# Side-chain replacements in a minibinder against bacterial chorismate mutase

The binder covered a largely helical surface of a bacterial chorismate mutase: one helix carrying both acidic and basic side chains, the glycine-rich loop after it, and the end of another helix nearby. All structures and outcomes described here were predicted by computation, and none was observed in an experiment.

Target sequence: MAVRGIRGAVDVGANSAEEIRDRTQDLLRAMVGANGVGADDVAAAFFTMTPDLDADFPAHAARRMGWDRVPLMCATEIAVPGAMGRVIRVLLLVNTRAPASRIRHQYLGGTSCLRPDLATRPDGTRAPKSSRPNSRSTRTSAGGTR

Starting minibinder, 75 residues: SEELEREILRLLEKVRKGESTERQDKEELKRLLKKYGLSPKELYRALKRVAKKSGNKRFKYIVRYLGMVLARIAQ

Predicted starting complex, target first:
Amino acid sequence: MAVRGIRGAVDVGANSAEEIRDRTQDLLRAMVGANGVGADDVAAAFFTMTPDLDADFPAHAARRMGWDRVPLMCATEIAVPGAMGRVIRVLLLVNTRAPASRIRHQYLGGTSCLRPDLATRPDGTRAPKSSRPNSRSTRTSAGGTR
Amino acid sequence: SEELEREILRLLEKVRKGESTERQDKEELKRLLKKYGLSPKELYRALKRVAKKSGNKRFKYIVRYLGMVLARIAQ
Repeated sequence: MAVRGIRGAVDVGANSAEEIRDRTQDLLRAMVGANGVGADDVAAAFFTMTPDLDADFPAHAARRMGWDRVPLMCATEIAVPGAMGRVIRVLLLVNTRAPASRIRHQYLGGTSCLRPDLATRPDGTRAPKSSRPNSRSTRTSAGGTR
Repeated sequence: SEELEREILRLLEKVRKGESTERQDKEELKRLLKKYGLSPKELYRALKRVAKKSGNKRFKYIVRYLGMVLARIAQ
């Protein structure tokens, strides 16, 4: 059993409480589902939102999912000029037997283009650096690798 | 069955709306397994089928999450 970090990101369509909660829920479910962890395995969850988002706390999504025993912390993302806006980021610290190489980080919506080398294939393997071959193979993203 | 599919769609929508906790989702999955005499694998396949028929792409995250909950019930 070891502590591992799971990273995730998702963009929202608007600065609204409903969008922030709904998209954070999508992200949290993707993160736990892809990594086979439940709420009892989550030691802590950290949330950031880009400065253009302030309509609600993304941690409320975790509360609605019943993560009552999970320490939650929200913060504003560092406002680097030119960085992508309307982004929610999550870091989960989890107890798991999985090695770090098997962790499936989750980048949903428009954020998938930020970390293509970290994207997890549907079979749980990472996309290789050469995921852009000279001919775009229909198999490079079969069920989410692409 | 049509009754099972209706109950699954109701579960998917409740989870989508954020109206249930992981514990409540686990209890509902246990209830469905017992009521319909299904294995966890059979119920997971039904969840995937109903989600696909709905056309709601957000259900894919919910189905994967419920698959994780089902795997824990089997433990």

In the starting design, the binder's helix 4 laid Arg58, Tyr61, Arg64, Tyr65, Met68 and Arg72 along the target from Asp26 to Asp41. A second binder segment, from Val15 at the end of helix 1 to Glu22 in helix 2, reached target Arg29, Ala39 and the stretch from Arg64 to Gly66. A script chose the replacements, all in the binder, and each mutant was built from and compared with the best design so far, called the incumbent.

## 1. Y61E

Binder Tyr61, on helix 4, rested against target Asp26, Ala30 and Leu108. Its replacement with glutamate was predicted to impair binding severely, and the starting design remained the incumbent. No reliable complex emerged, probably because a broad packing surface was lost and a negative charge was brought beside target Asp26.

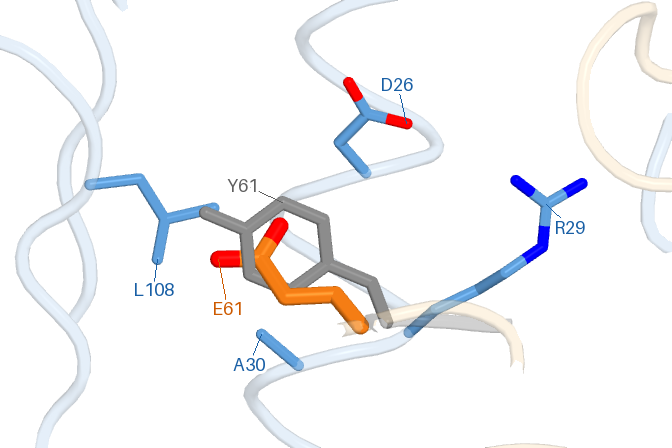
Y61E with target Asp26, Arg29, Ala30 and Leu108, showing the old side chain in gray, the new one in orange and target residues in blue. These views use one predicted model apiece and draw its polar contacts as dashes; some don't hold up in repeat predictions, and the text doesn't count them.

## 2. K17W

Tryptophan replaced binder Lys17, whose backbone in helix 1 hydrogen-bonded to target Arg64. The mutant ranked far lower. That bond survived, while the distant binder Arg72 lost its hydrogen bond to the backbone of target Gly36. These contacts did not readily explain so large a drop.

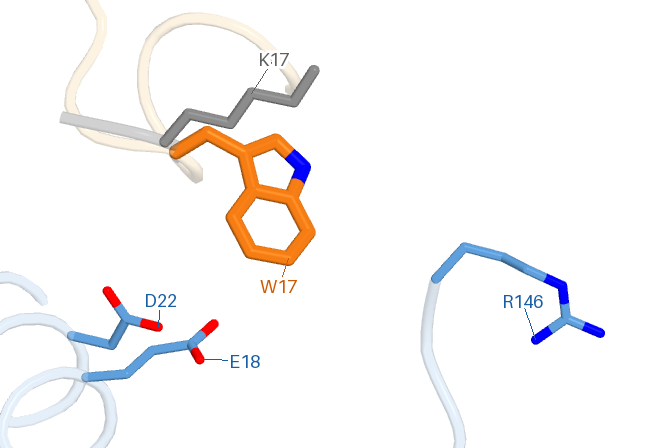
K17W with target Glu18, Asp22 and Arg146.

## 3. R16N, E22S, Y61G and R72G

Besides Tyr61, this mutant altered binder Arg16, which grazed target Gln25 and Arg29; Glu22, which hydrogen-bonded to the backbones of target Ala39 and Met65; and Arg72, which met target Gly36, Val37 and Asp41. The set was predicted to be very harmful and was discarded. The binder could not be placed with confidence, plausibly because several contacting side chains were shortened or removed at once.

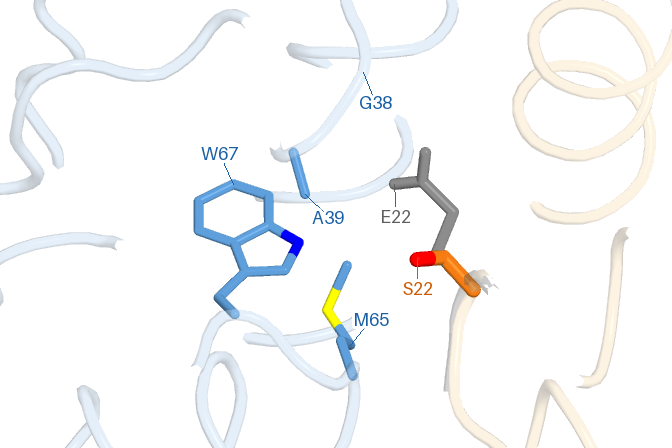
E22S, overlaid on the incumbent's pose, with target Gly38, Ala39, Met65 and Trp67.

## 4. K57P and R64A

On the binder's helix 4, Lys57 had no lasting target contact, while Arg64 lay against target Gly33 and Ala34, close to the positive charge of target Arg104. The pair was predicted to improve binding, and this mutant became the incumbent. Binder Pro57 stayed off the target, and Ala64 only brushed target Gly33. Relief of repulsion between the arginines was a plausible reason, although neither replacement was tested alone.

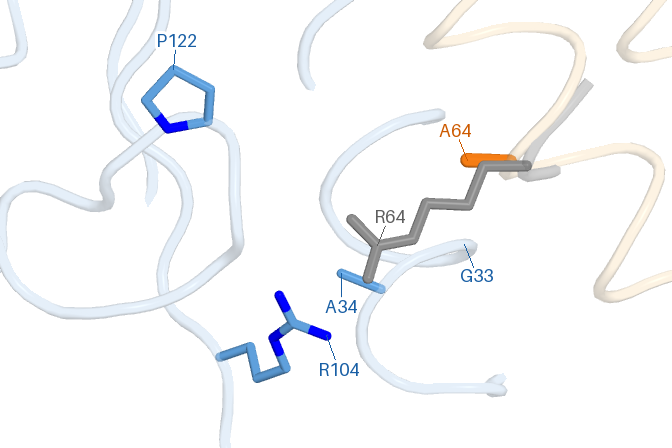
R64A with target Gly33, Ala34, Arg104 and Pro122.

## 5. G18W

Binder Gly18, in the loop after helix 1, made only faint contact with target Gln25, Arg29 and Arg64. With tryptophan there, the mutant ranked far below the incumbent. The ring packed against target Arg21, Gln25, Ala61 and Arg64, and binder Arg58 gained a salt bridge to target Asp22. However, binder Lys17 lost its bond to target Arg64, and binder Thr21 left target Met65 and Gly66. The added bulk seemed to have levered the loop out of place.

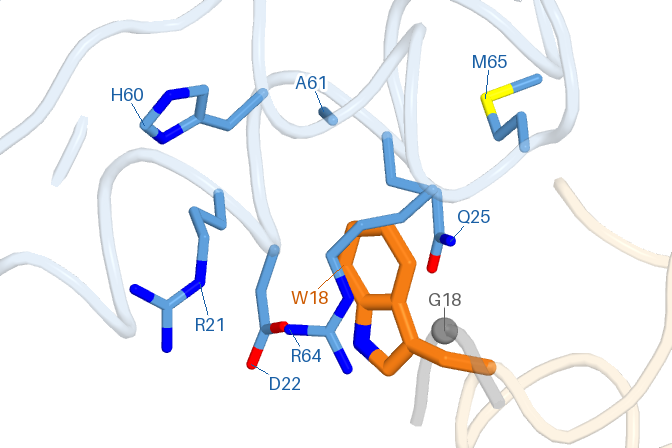
G18W with target Arg21, Asp22, Gln25, His60, Ala61, Arg64 and Met65.

## 6. S20T

Threonine replaced binder Ser20, a loop residue that skimmed target Arg64 and Met65. The replacement was predicted to be harmless but brought no clear gain, so it was not kept. Threonine touched the same residues just as lightly, suggesting that its extra methyl group found little to pack against.

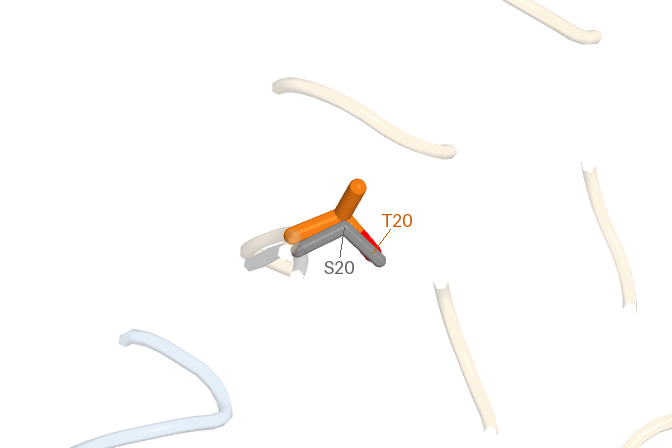
S20T, with no target residue near enough to be drawn.

## 7. G18W, R58M, Y61L and Y65L

The loop replacement at binder Gly18 returned with three on helix 4. There, Arg58 had formed a salt bridge with target Asp26, Tyr61 had covered target Asp26, Ala30 and Leu108, and Tyr65 had leaned on target Arg29. The combination was predicted to impair binding greatly and gave no dependable pose. G18W had been damaging alone, so the cost of losing the charge and both rings could not be separated out.

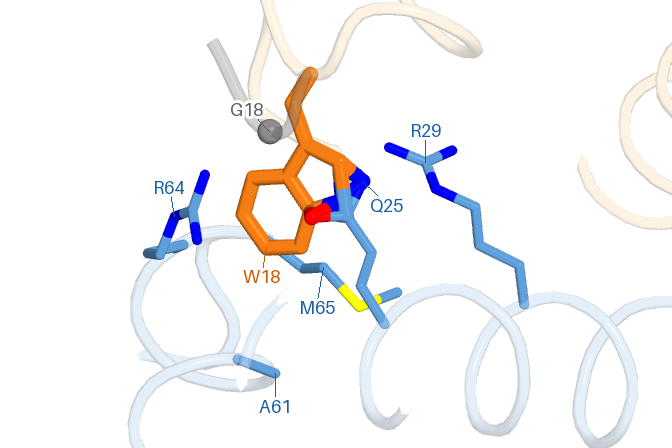
G18W with target Gln25, Arg29, Ala61, Arg64 and Met65.

## 8. E22M

At the start of helix 2, binder Glu22 bonded through its side chain to the backbone of target Ala39, and through its own backbone to that of target Met65. Methionine here was predicted to be highly harmful, and the incumbent stood. No convincing bound arrangement was found. Methionine offered similar reach but no carboxylate to accept a backbone hydrogen bond, which was the likely problem.

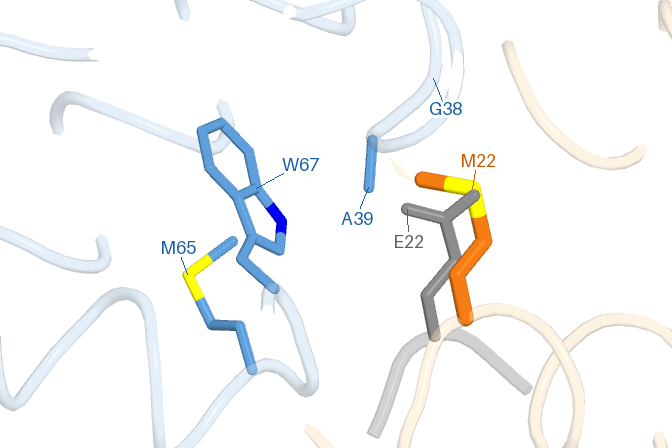
E22M with target Gly38, Ala39, Met65 and Trp67.

## 9. K17H, E22A, R58P and R72L

Binder Lys17 had hydrogen-bonded to target Arg64, and binder Glu22 to target Ala39 and Met65, while the two arginines had paired with target Asp26 and Asp41. This mutant ranked much lower, and its position on the target was unresolved. Losing the glutamate and both salt bridges probably contributed, and proline may also have strained helix 4.

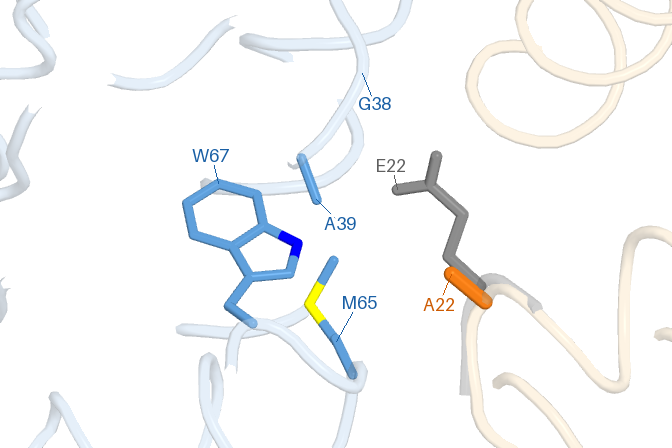
E22A, overlaid on the incumbent's pose, with target Gly38, Ala39, Met65 and Trp67.

## 10. L11F, S20L, Q24E and M68Y

Binder Leu11 in helix 1 and Gln24 in helix 2 had no steady partners on the target, and Ser20 hardly reached it. Binder Met68, on helix 4, lay over target Val32, Gly36, Val37 and Gly38. Together the replacements were predicted to be very harmful, leaving no trustworthy complex. A rigid tyrosine may have fitted the target loop poorly, though the other changes could have disturbed the binder's fold.

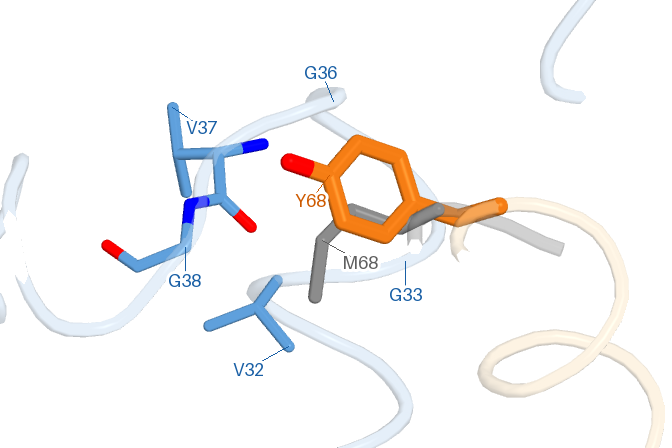
M68Y with target Val32, Gly33, Gly36, Val37 and Gly38.

## 11. Y61H and I62D

Binder Tyr61 packed against target Asp26, Ala30 and Leu108, and its neighbor Ile62 just reached target Arg29. The double mutant ranked lower and was set aside. Binder His61 kept target Asp26 and Leu108 but lost Ala30. New salt bridges joined binder Asp62 to target Arg29 and binder Arg16 to target Asp26, and the backbones of binder Val15 and Arg16 bonded to target Gln25. As with G18W, though, binder Lys17 and Thr21 lost their hold on the target, so the new polar contacts apparently came at the price of a poorer fit.

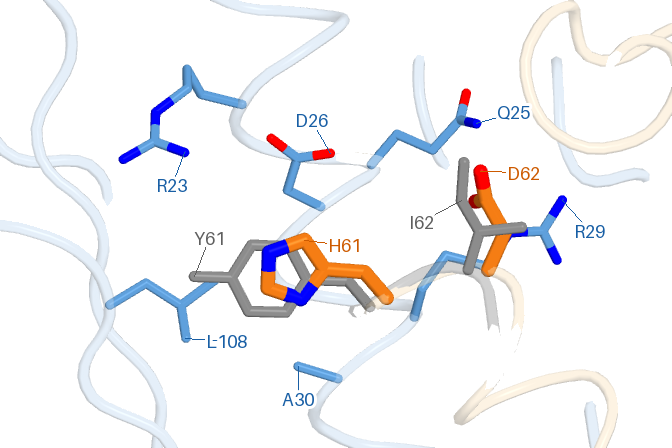
Y61H and I62D with target Arg23, Gln25, Asp26, Arg29, Ala30 and Leu108.

## 12. E22P

Proline replaced binder Glu22, the partner of the target backbone at Ala39 and Met65. It was predicted to impair binding sharply, and no credible pose resulted. Having neither a carboxylate nor a backbone amide hydrogen, proline may have broken both hydrogen bonds.

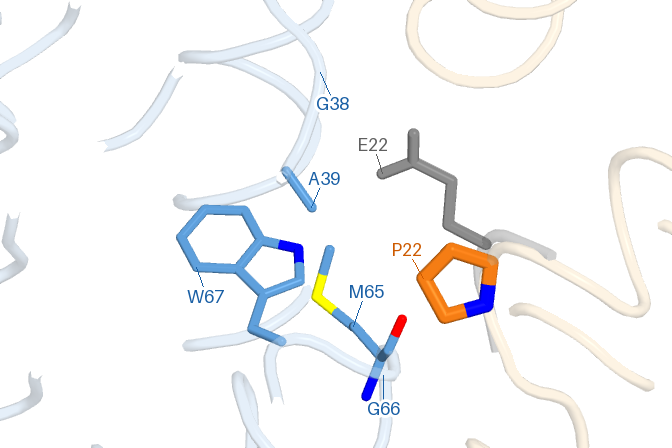
E22P, overlaid on the incumbent's pose, with target Gly38, Ala39, Met65, Gly66 and Trp67.

## 13. R72K

In the incumbent, Arg72 near the end of helix 4 formed a salt bridge with target Asp41. Lysine in its place was predicted to be helpful and was carried forward. It preserved the salt bridge and packed against target Val37, while binder Glu22 gained contact with target Gly38. The slimmer side chain perhaps let the binder settle closer to this target loop without giving up the charge.

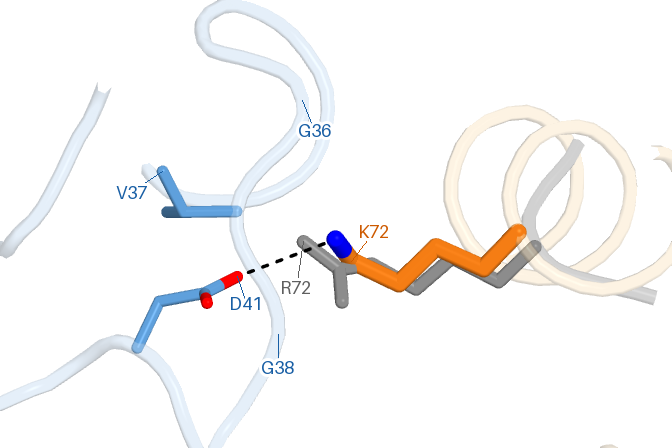
R72K with target Gly36, Val37, Gly38 and Asp41.

## 14. K17R and E22R

Arginine replaced both binder Lys17, backbone-bonded to target Arg64, and binder Glu22, which by now touched target Gly38, Ala39 and Met65. The mutant ranked far lower and could not be reliably positioned. Given the single replacements at position 22, the likelier cause was exchanging a hydrogen-bond acceptor for a long, positive donor, although K17R was not isolated.

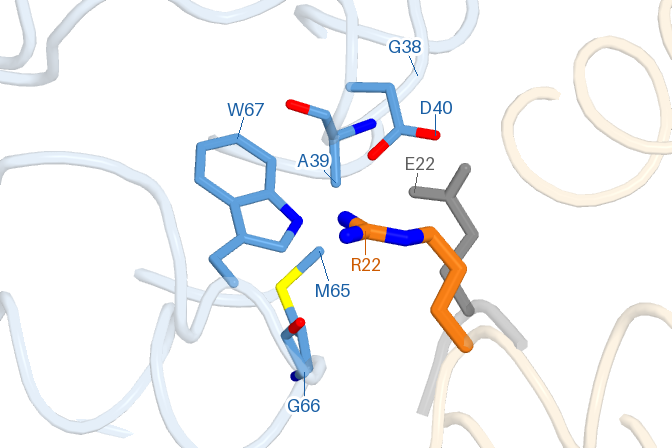
E22R, overlaid on the incumbent's pose, with target Gly38, Ala39, Asp40, Met65, Gly66 and Trp67.

## 15. R58Y, Y61Q, M68K and K72H

These replacements ran along the contact face of helix 4, where binder Arg58 and Lys72 had paired with target Asp26 and Asp41, and binder Tyr61 and Met68 had supplied packing in between. They were predicted to impair binding heavily, and no well-defined complex remained. The helix had presumably lost too much charge pairing and nonpolar contact together.

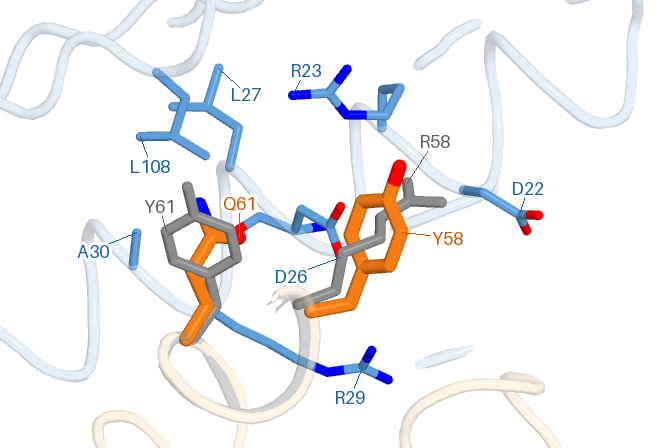
Y61Q and R58Y, overlaid on the incumbent's pose, with target Asp22, Arg23, Asp26, Leu27, Arg29, Ala30 and Leu108.

## 16. S20T, F59L, I62V and V69I

Binder Ser20 lightly touched target Arg64 and Met65. On the binder's helix 4, Ile62 grazed target Arg29, while Phe59 and Val69 made no consistent target contact. The mutant ranked higher and took over as the incumbent. The four new residues were just as peripheral, but binder Glu22 gained packing against target Ala39 and a hydrogen bond to target Trp67. Subtle repacking within the binder may have seated that glutamate better. No single replacement could be credited, and S20T alone had been neutral.

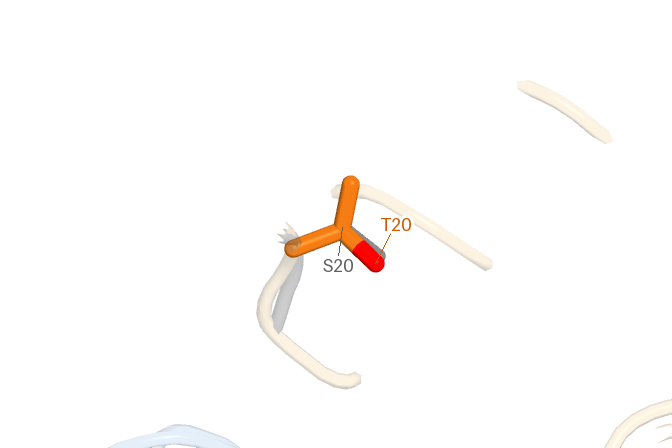
S20T, with no target residue within drawing distance.

## 17. Y65G

Glycine replaced binder Tyr65, which lay against target Arg29 from the middle of helix 4. The change was predicted to be severely harmful and was rejected. The mutant had no reliable pose, probably because glycine removed the ring's packing surface and may also have loosened the helix.

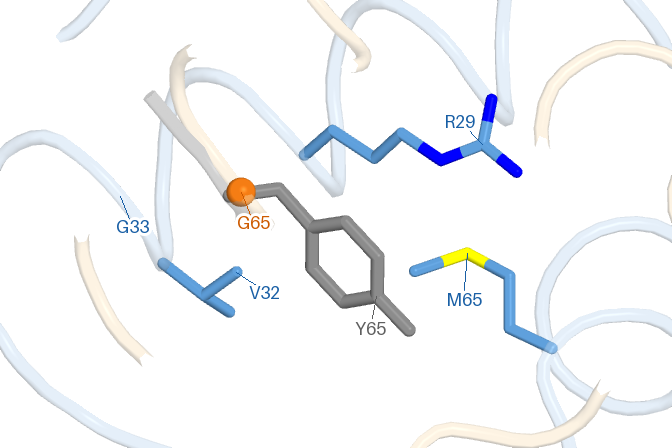
Y65G with target Arg29, Val32, Gly33 and Met65.

## The final design and what the target wanted

The best design overall was mutant 16, which carried S20T, K57P, F59L, I62V, R64A, V69I and R72K. It ranked far higher than the starting design, and its interface was predicted with confidence.

Final sequence: SEELEREILRLLEKVRKGETTERQDKEELKRLLKKYGLSPKELYRALKRVAKKSGNPRLKYVVAYLGMILAKIAQ

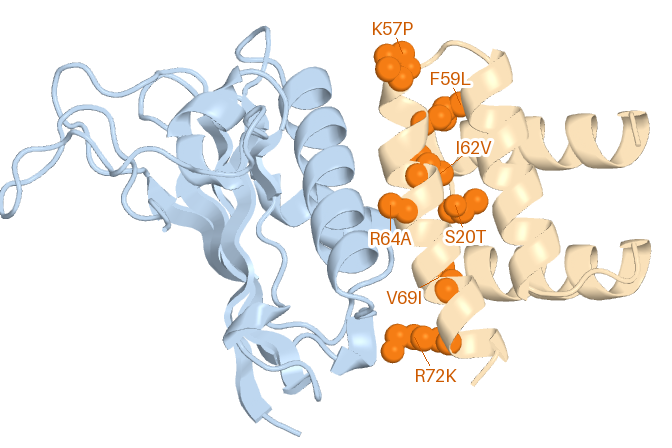
The whole final complex, with the target in pale blue, the binder in pale orange and side chains that differ from the start as orange spheres.

The predictions favored glutamate at binder position 22, where it hydrogen-bonded to target Ala39, Met65 and Trp67. Every mutant without it ranked far lower, including the single replacements by methionine and proline. Nearby, the best design kept binder Thr21 against target Met65 and Gly66, and the backbone of binder Val15 bonded to target Arg29.

On the binder's helix 4, the predictions favored tyrosine at 61, over target Asp26, Ala30 and Leu108, and at 65, against target Arg29. At 72, facing target Asp41, lysine was preferred to arginine. The best design also kept an arginine at 58 for target Asp26 and a flexible methionine at 68 for the glycine-rich target loop, though these two were only changed in combinations. A small, uncharged residue at binder position 64, near target Arg104, was likewise favored only as part of a pair.

The changes to avoid, according to the predictions, were tryptophan at binder positions 17 or 18, loss of the glutamate or either contacting tyrosine, and new contacts that came with pulling binder Thr21 off the target.